The surface covered by this nanobody had two parts: a helical face mixing leucines with charged side chains, and a neighbouring strand and loop where an arginine sat among nonpolar residues. It belonged to a GvpL/GvpF family gas vesicle protein from Streptomyces. All structures and binding outcomes described here were computed, not measured.

Target sequence: MTEVITYAYAVARDTDGVLEAELSGLPGVADAPVHLVHTRHCDDEVAAASPVPAQDFQEAALRTHLEDLDWLESVARAHHRVIEALAARTTVLPLRLATVVAA

Starting nanobody: QVQLVESGGGLVQAGGSLRLSCTASGRTRGISEIAWFRQAPGKERDRVSAIAIYGDYTWYHDSVKGRFTISRDNAKNTVYLQMNSLKPEDTAVYYCAAEAVPPWDGGSDYDYWGQGTQVTVSS

Co-folded model of the target and the binder:
Amino acid sequence: MTEVITYAYAVARDTDGVLEAELSGLPGVADAPVHLVHTRHCDDEVAAASPVPAQDFQEAALRTHLEDLDWLESVARAHHRVIEALAARTTVLPLRLATVVAA
Amino acid sequence: QVQLVESGGGLVQAGGSLRLSCTASGRTRGISEIAWFRQAPGKERDRVSAIAIYGDYTWYHDSVKGRFTISRDNAKNTVYLQMNSLKPEDTAVYYCAAEAVPPWDGGSDYDYWGQGTQVTVSS
Repeated sequence: MTEVITYAYAVARDTDGVLEAELSGLPGVADAPVHLVHTRHCDDEVAAASPVPAQDFQEAALRTHLEDLDWLESVARAHHRVIEALAARTTVLPLRLATVVAA
Repeated sequence: QVQLVESGGGLVQAGGSLRLSCTASGRTRGISEIAWFRQAPGKERDRVSAIAIYGDYTWYHDSVKGRFTISRDNAKNTVYLQMNSLKPEDTAVYYCAAEAVPPWDGGSDYDYWGQGTQVTVSS
């Protein structure tokens, strides 16, 4: 069974409640779907995130992947694609590349 | 550890151009983004532009959009800020800063900073 952890892209404002539908079909890091999670901060604040395999994104794996330029480029392109899609629609606070949260 | 060195600052007349360089050395493999900041006397340090080291992402503050262009040469570990149509309001110390893939032991938004280069735009 492959354990997943959370890859976080950004914090954003979803005033209209339509932001997730507008992101439908957008592939995230590792081709994972992009979801919105409400923060506990306020009602219209969301975090954009994807579920990613722990075996590829946990600390030890990330340290190894820092040696792999093709992997870094693919993650960075997906990361920024999600940020740009959000920024086209709302106010965005981008998170740094490879921000992950254990489950 | 990463060291950042800025160069290319100086005195220029309004309407002129300068090109700033930020060269990174040390363990640069983990650097994911380089940004330029500027700080005028008595003001807070403001983010001017940023470029991803991997991929094609760039960002510009509205006050410089259309006038400044950020670019990179990964082979030289160097990021450039081409500043055109300079105004007296662009006068500041310009800093480059680098964001690394987050270390598991924490860190700030930008992990490494250069010492800055003065840009002075006279009227």

Residues are numbered sequentially along each chain, not by an antibody scheme. In the starting model, the binder's CDR2 lay against the target's helical face from Leu72 to Glu84, while Ser32 of CDR1 met target Leu97. CDR3 ran along the target loop from Arg96 to Ala98 and reached the target's Glu59 and Leu66.

## Mutant 1: Y54L+A100P

The binder received Y54L+A100P, and the predicted outcome was a decline in binding from the starting design. In CDR2, Tyr54 had rested against target Leu72; in CDR3, the backbone of Ala100 had hydrogen-bonded to target Arg96. The mutant could not be placed reliably. Leucine lacks tyrosine's broad ring, and proline restricts the backbone and removes its amide hydrogen, so either edit could have been responsible.

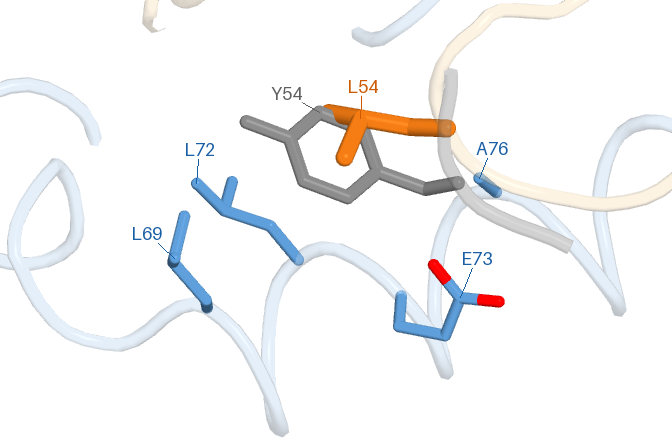
Y54L beside target Leu69, Leu72, Glu73 and Ala76, with the old side chain gray, the new one orange and target residues blue. The close-ups each come from a single predicted structure, whose polar contacts are dashed; only those that persist from model to model count as bonds in the text.

## Mutant 2: Y57L+W104H

Y57L+W104H, compared with the running best, was predicted to reduce affinity sharply. Tyr57 of CDR2 had lain against target His80 and Glu84, and Trp104 of CDR3 against target Glu59. Both edits shrank an aromatic side chain, plausibly costing contact surface, but no dependable pose emerged and their effects could not be separated.

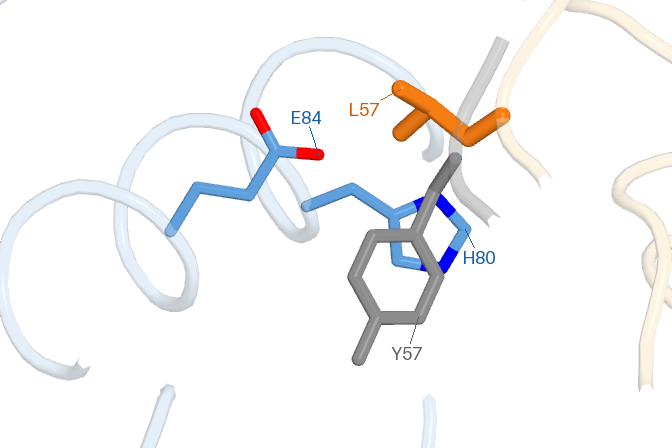
Y57L with target His80 and Glu84.

## Mutant 3: Y57Q

According to the prediction, the Y57Q mutant bound far worse than the running best. This edit isolated binder Tyr57, and it was enough to leave the binding geometry uncertain. Glutamine can hydrogen-bond but offers no ring to lay against target His80 and Glu84, which suggests that this polar patch valued tyrosine's flat, rigid shape.

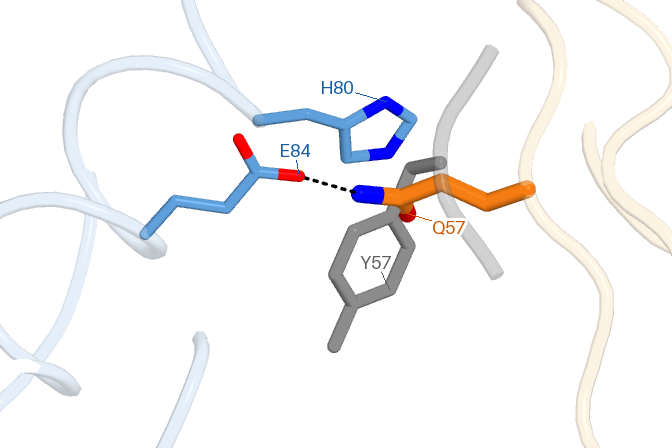
Y57Q with target His80 and Glu84.

## Mutant 4: Y110H+D111E

The Y110H+D111E mutant's predicted engagement with the target faded. In CDR3, Tyr110 had only brushed target Arg96, whereas Asp111 had formed a salt bridge with it. Glutamate keeps the charge but carries it one carbon farther out, which may have spoiled the pairing. Without a trustworthy pose, the histidine remained a possible cause too.

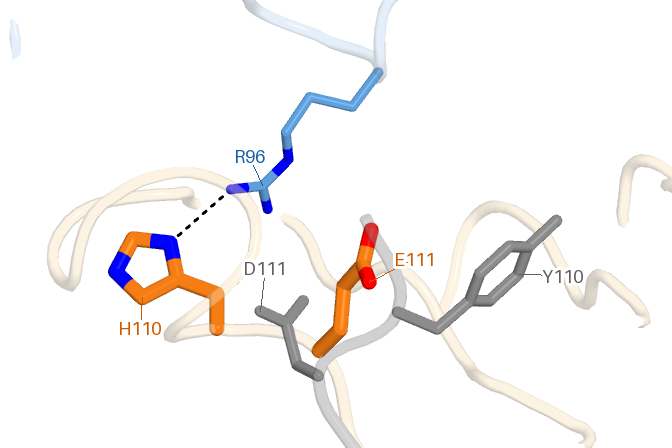
Y110H+D111E with target Arg96.

## Mutant 5: G55T

G55T was predicted to leave the binder holding the target less tightly. Gly55 in CDR2 had made glancing contact with target Glu73 and Arg77, and the mutant's placement was unresolved. A branched side chain may have crowded the helix, or the loop may have needed a backbone shape that glycine adopts most easily.

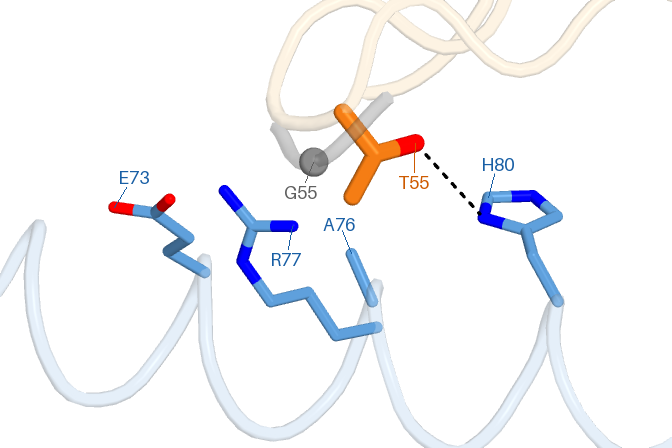
G55T with target Glu73, Ala76, Arg77 and His80.

## Mutant 6: E33Q+D56Y

The edits E33Q+D56Y were made, and computed binding declined. Glu33 of CDR1 had no persistent partner on the target, but Asp56 of CDR2 had formed a salt bridge with target Arg77. Replacing that small acid with a bulky neutral ring seemed the likelier cause, although the edits were not separated and the model gave no credible pose.

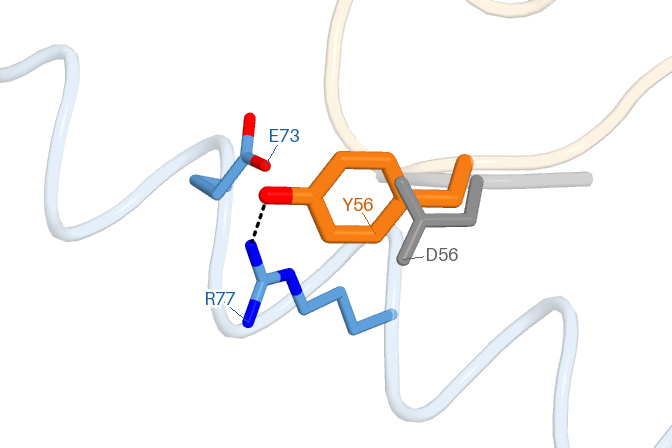
D56Y with target Glu73 and Arg77.

## Mutant 7: D105G

D105G, compared with the running best, was predicted to enhance affinity. Asp105 in CDR3 had made no lasting target contact, and the new glycine only grazed target Val100, so the contacts explained little. Removing a charge or letting the loop turn more freely may have helped. The edit was carried forward into a new running best.

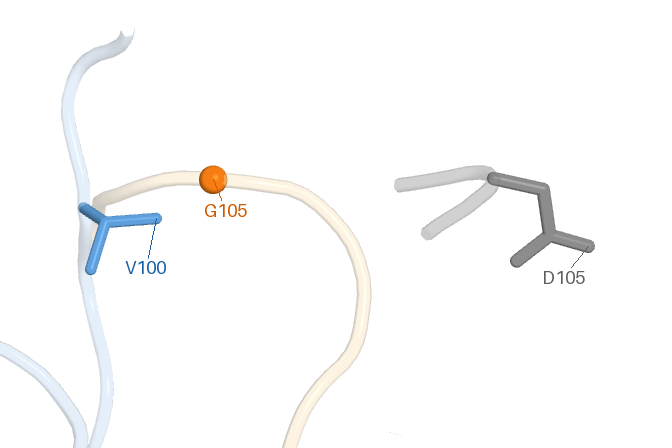
D105G near target Val100, with the old binder laid onto the new pose.

## Mutant 8: Y54V

In the prediction, the Y54V mutant bound far worse than the running best. Binder Tyr54 had leaned on target Leu72, and with valine there the model found no convincing arrangement. Valine is hydrophobic but short and branched near the backbone. Together with the earlier leucine mutant, this suggested that the position needed the ring's reach as well as nonpolar character.

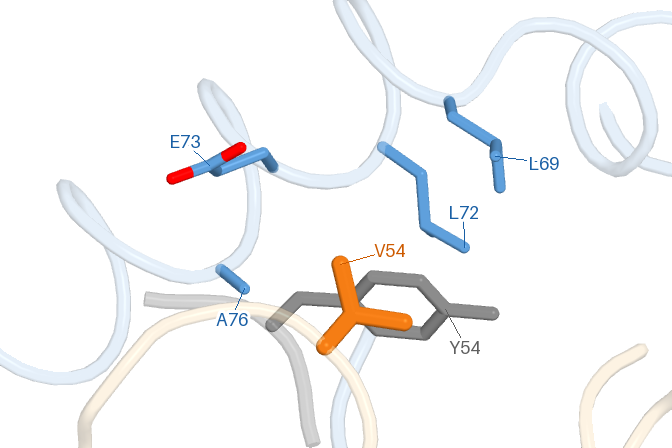
Y54V with target Leu69, Leu72, Glu73 and Ala76.

## Mutant 9: I34V+W104V

The I34V+W104V mutant's modelled engagement remained about steady. Binder position 34, in CDR1, had no stable target contact with either side chain. In CDR3, Trp104 had covered target Glu59 and Arg63, while valine merely skimmed target Arg96. Backbone hydrogen bonds from binder Gly107 and Asp109 to that arginine also disappeared. Perhaps in compensation, binder Tyr54 gained contact with target Glu73, and binder Pro102 with target Arg63. Neither edit was kept.

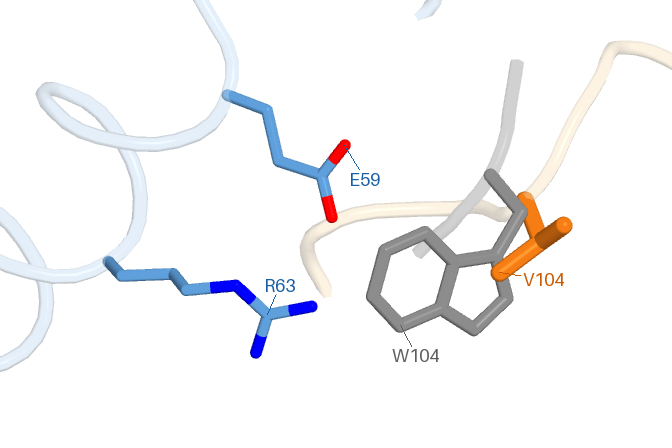
W104V with target Glu59 and Arg63.

## Mutant 10: G55F+G107S

G55F+G107S was expected to leave the binder attached much less tightly. Binder Gly55 had sat at the edge of target Glu73 and Arg77, and Gly107 of CDR3 had shared a backbone-to-backbone hydrogen bond with target Arg96. No reliable complex was obtained. Like the earlier threonine, phenylalanine may have found too little room at position 55, though serine could also have distorted CDR3.

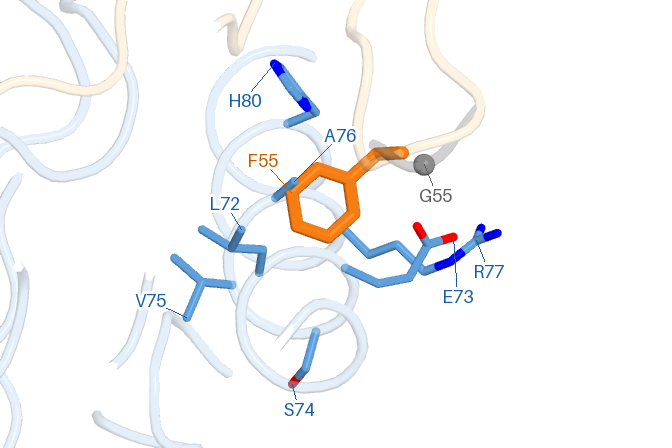
G55F laid onto the earlier design's pose, with target Leu72 through Arg77 and His80.

## Mutant 11: S108F+D109G

CDR3 was given S108F+D109G, and the predicted outcome was an improvement in binding. Binder Ser108 had touched target Leu93; phenylalanine spread across the target's Leu93, Pro94 and Leu95, a nonpolar stretch well suited to an aromatic ring. Binder Gly109 kept the hydrogen bond that aspartate had made to target Arg96, since it came from the backbone. Binder Glu99 also gained a hydrogen bond to the backbone of target Leu97. The wider hydrophobic contact was an appealing explanation, but neither edit was tested alone. Both joined D105G in the running best.

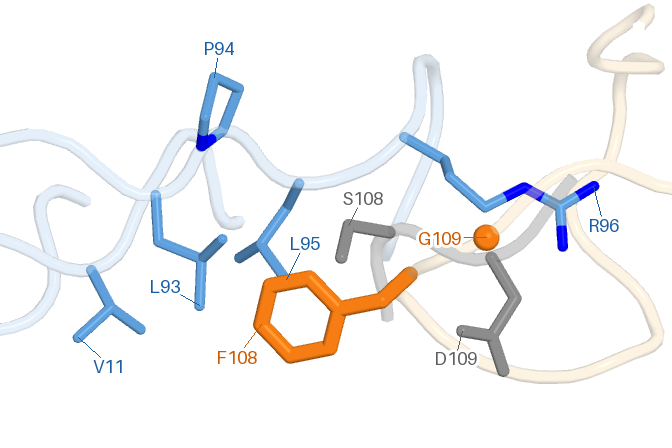
S108F+D109G with target Val11, Leu93, Pro94, Leu95 and Arg96.

## Mutant 12: S32Y+Y57R

Against the running best, S32Y+Y57R was predicted to reduce affinity greatly. Binder Ser32 had nestled against target Leu97, and binder Tyr57 against target His80 and Glu84. Arginine might in principle pair with that glutamate, but no well-defined pose supported this. The result fitted a need for the ring at position 57, although tyrosine at position 32 may also have been too bulky.

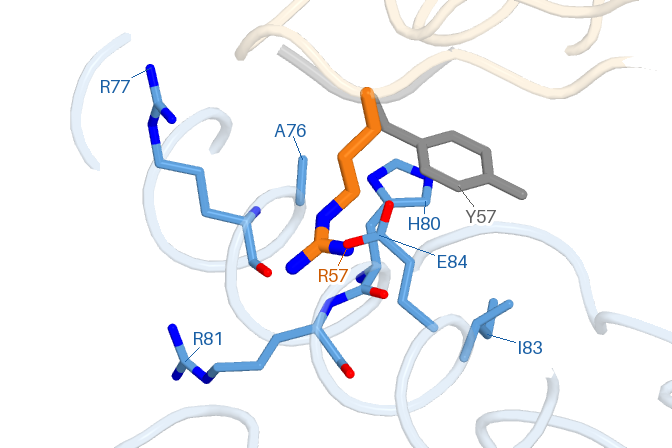
Y57R laid onto the earlier design's pose, with target residues including Arg77, His80, Arg81 and Glu84.

## Mutant 13: W104R

According to the prediction, the W104R mutant bound about as well as the running best. The tryptophan's contacts with target Glu59 and Arg63 gave way to a faint touch on target Arg96, while binder Pro102 picked up both vacated partners. As in the valine mutant, the nearby proline may have covered for the missing ring. The edit was not retained.

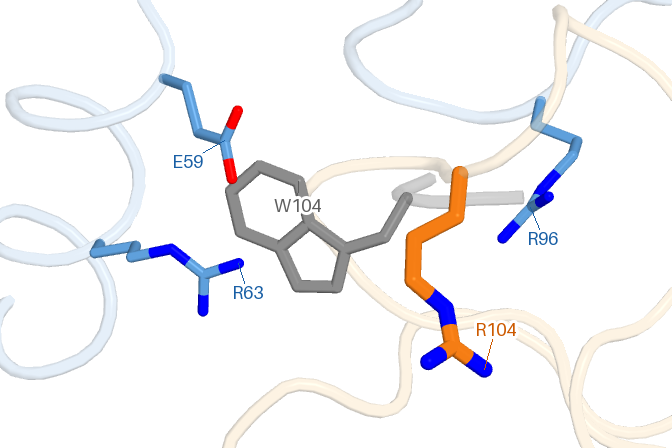
W104R with target Glu59, Arg63 and Arg96.

## Mutant 14: V101W+P103D

The V101W+P103D mutant's engagement weakened in the model. In CDR3, Val101 had contacted target Leu66 and Leu97; tryptophan kept both and added the target's Trp71, Leu72 and Val75. Binder Pro103 had lain along target Arg96, Ala98 and Thr99, whereas aspartate made only marginal contact with target Glu59 and Arg63. Losing proline's fit and stiffness may have outweighed the added surface, or tryptophan may itself have strained the loop.

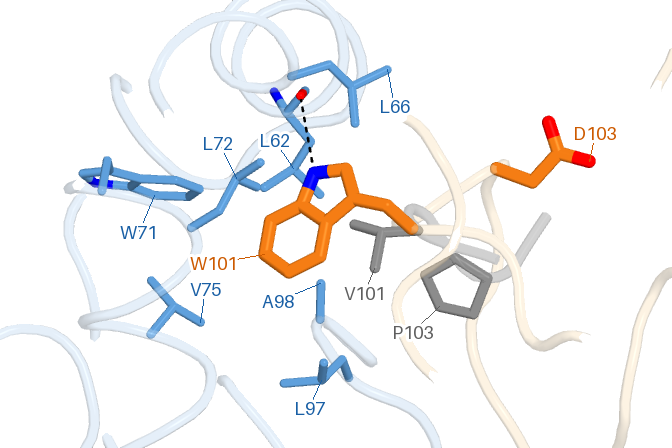
V101W+P103D with target residues including Leu66, Trp71, Leu72, Val75, Leu97 and Ala98.

## Mutant 15: S32M+G109T

By the computed estimate, S32M+G109T left the binder holding far less tightly. Binder Ser32 had met target Leu97, and the backbone of binder Gly109 had bonded to target Arg96. The mutant's own contacts were too uncertain to read. Methionine, like tyrosine before it, may have overfilled position 32. Position 109 had earlier accommodated aspartate, so any harm from threonine might have reflected its branching near the backbone.

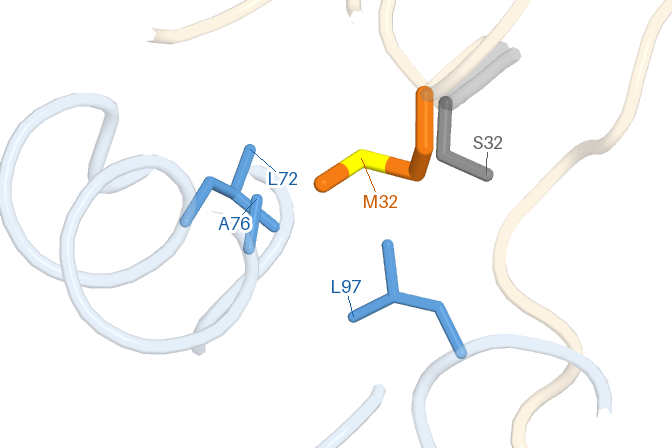
S32M with target Leu72, Ala76 and Leu97.

## Mutant 16: E99Q+G106V

With E99Q+G106V introduced into CDR3, predicted binding improved. Binder Gln99 stayed against target Arg96 but lost glutamate's hydrogen bond to the backbone of target Leu97, and binder Val106 preserved glycine's backbone bond to the arginine. Elsewhere, the backbone of binder Gly55 gained a hydrogen bond to target Glu73, and binder Val101 and Pro102 settled against target Ala98, while binder Gly107 lost its bond to the backbone of target Arg96. This suggested a small reseating of the interface, attributable to neither edit alone. Both were carried forward.

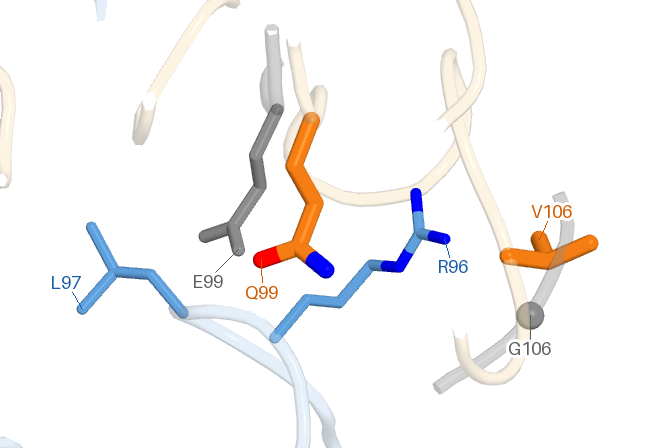
E99Q+G106V with target Arg96 and Leu97.

## Mutant 17: V106H

V106H, compared with the running best, was predicted roughly to preserve affinity. Histidine made a backbone hydrogen bond to target Arg96, just as valine and glycine had. The side chain at this CDR3 position therefore seemed to matter little to that contact. Valine stayed in the running best.

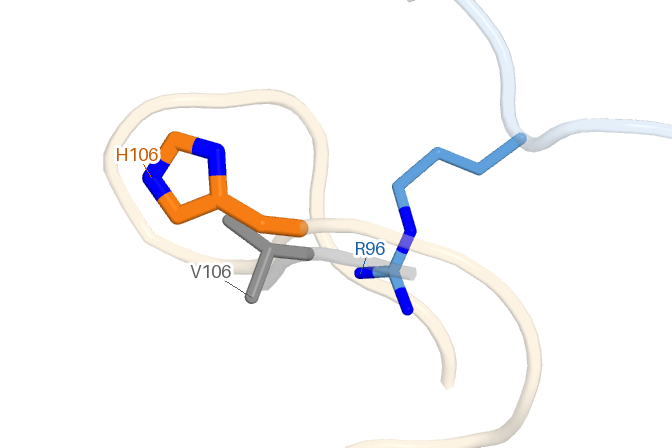
V106H with target Arg96.

## Mutant 18: D111N

The prediction had the D111N mutant binding far worse than the running best. The salt bridge from binder Asp111 to target Arg96 dwindled to a slight touch. Asparagine is nearly the same size but neutral, so the charge was probably what mattered.

Other contacts shifted as well. Binder Arg29, Gly55 and Val101 lost their respective contacts with target Leu66, Glu73 and Ala98. Binder Val101 and Trp104 gained target Leu66 and Glu59, and binder Gly107 recovered its bond to the backbone of target Arg96, evidently without making up the loss.

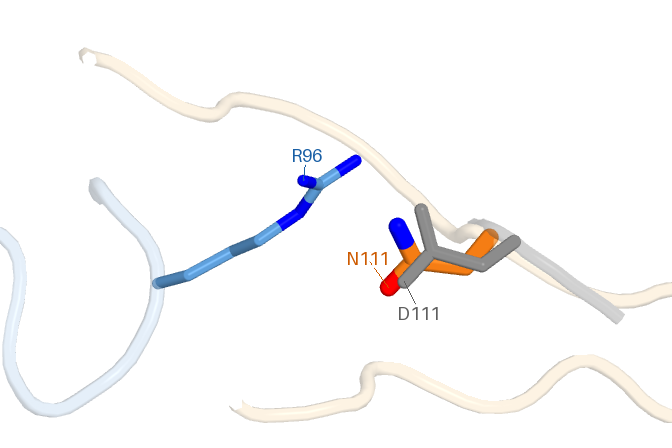
D111N with target Arg96.

## Mutant 19: V101I

The V101I mutant's predicted engagement stayed about level. Isoleucine kept valine's contacts with target Leu97 and Ala98, and its extra carbon extended the CDR3 side chain to target Leu66. This nonpolar site apparently had room for a slightly larger residue without rewarding it. The edit was not adopted.

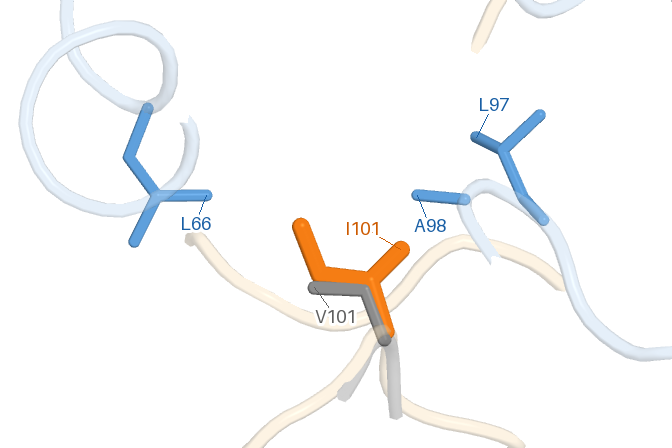
V101I with target Leu66, Leu97 and Ala98.

## The resulting design and the target's preferences

The best design overall was mutant 16, which carried E99Q+D105G+G106V+S108F+D109G, all in CDR3. It was predicted to bind far better than the starting nanobody, with a confidently modelled interface.

Final nanobody: QVQLVESGGGLVQAGGSLRLSCTASGRTRGISEIAWFRQAPGKERDRVSAIAIYGDYTWYHDSVKGRFTISRDNAKNTVYLQMNSLKPEDTAVYYCAAQAVPPWGVGFGYDYWGQGTQVTVSS

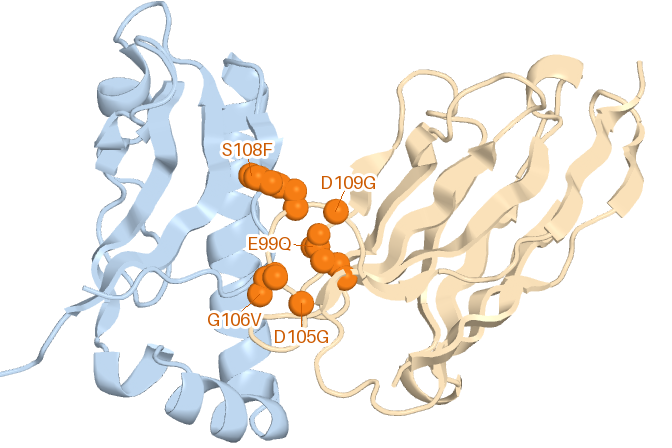
The whole final complex, with the target pale blue, the binder pale orange and side chains that differ from the start as orange spheres.

The predictions favored a CDR3 wrapped around target Arg96. In the final model, binder Asp111 supplied the salt bridge, while the backbones of binder Ala100, Gly105, Val106, Gly107 and Gly109 hydrogen-bonded to the same arginine. Glycine was preferred to aspartate at binder position 105. Binder Phe108, against target Leu93 and Leu95, was also favored, although it arrived together with Gly109, just as Gln99 arrived with Val106.

On the helical face, the predictions favored the original CDR2: Tyr54 against target Leu72, a compact Gly55 beside target Glu73, an acidic Asp56 paired with target Arg77, and Tyr57 against target His80 and Glu84. Single edits supported both tyrosines and the glycine. The case for binder Asp56, a small residue at position 32 and proline at position 103 rested on paired edits only.

The binder had more latitude at positions 101, 104 and 106, where isoleucine, valine or arginine, and histidine, respectively, left predicted binding about unchanged. The changes the predictions argued against most clearly were removing either contacting CDR2 tyrosine ring, adding bulk at binder Gly55, and neutralizing binder Asp111.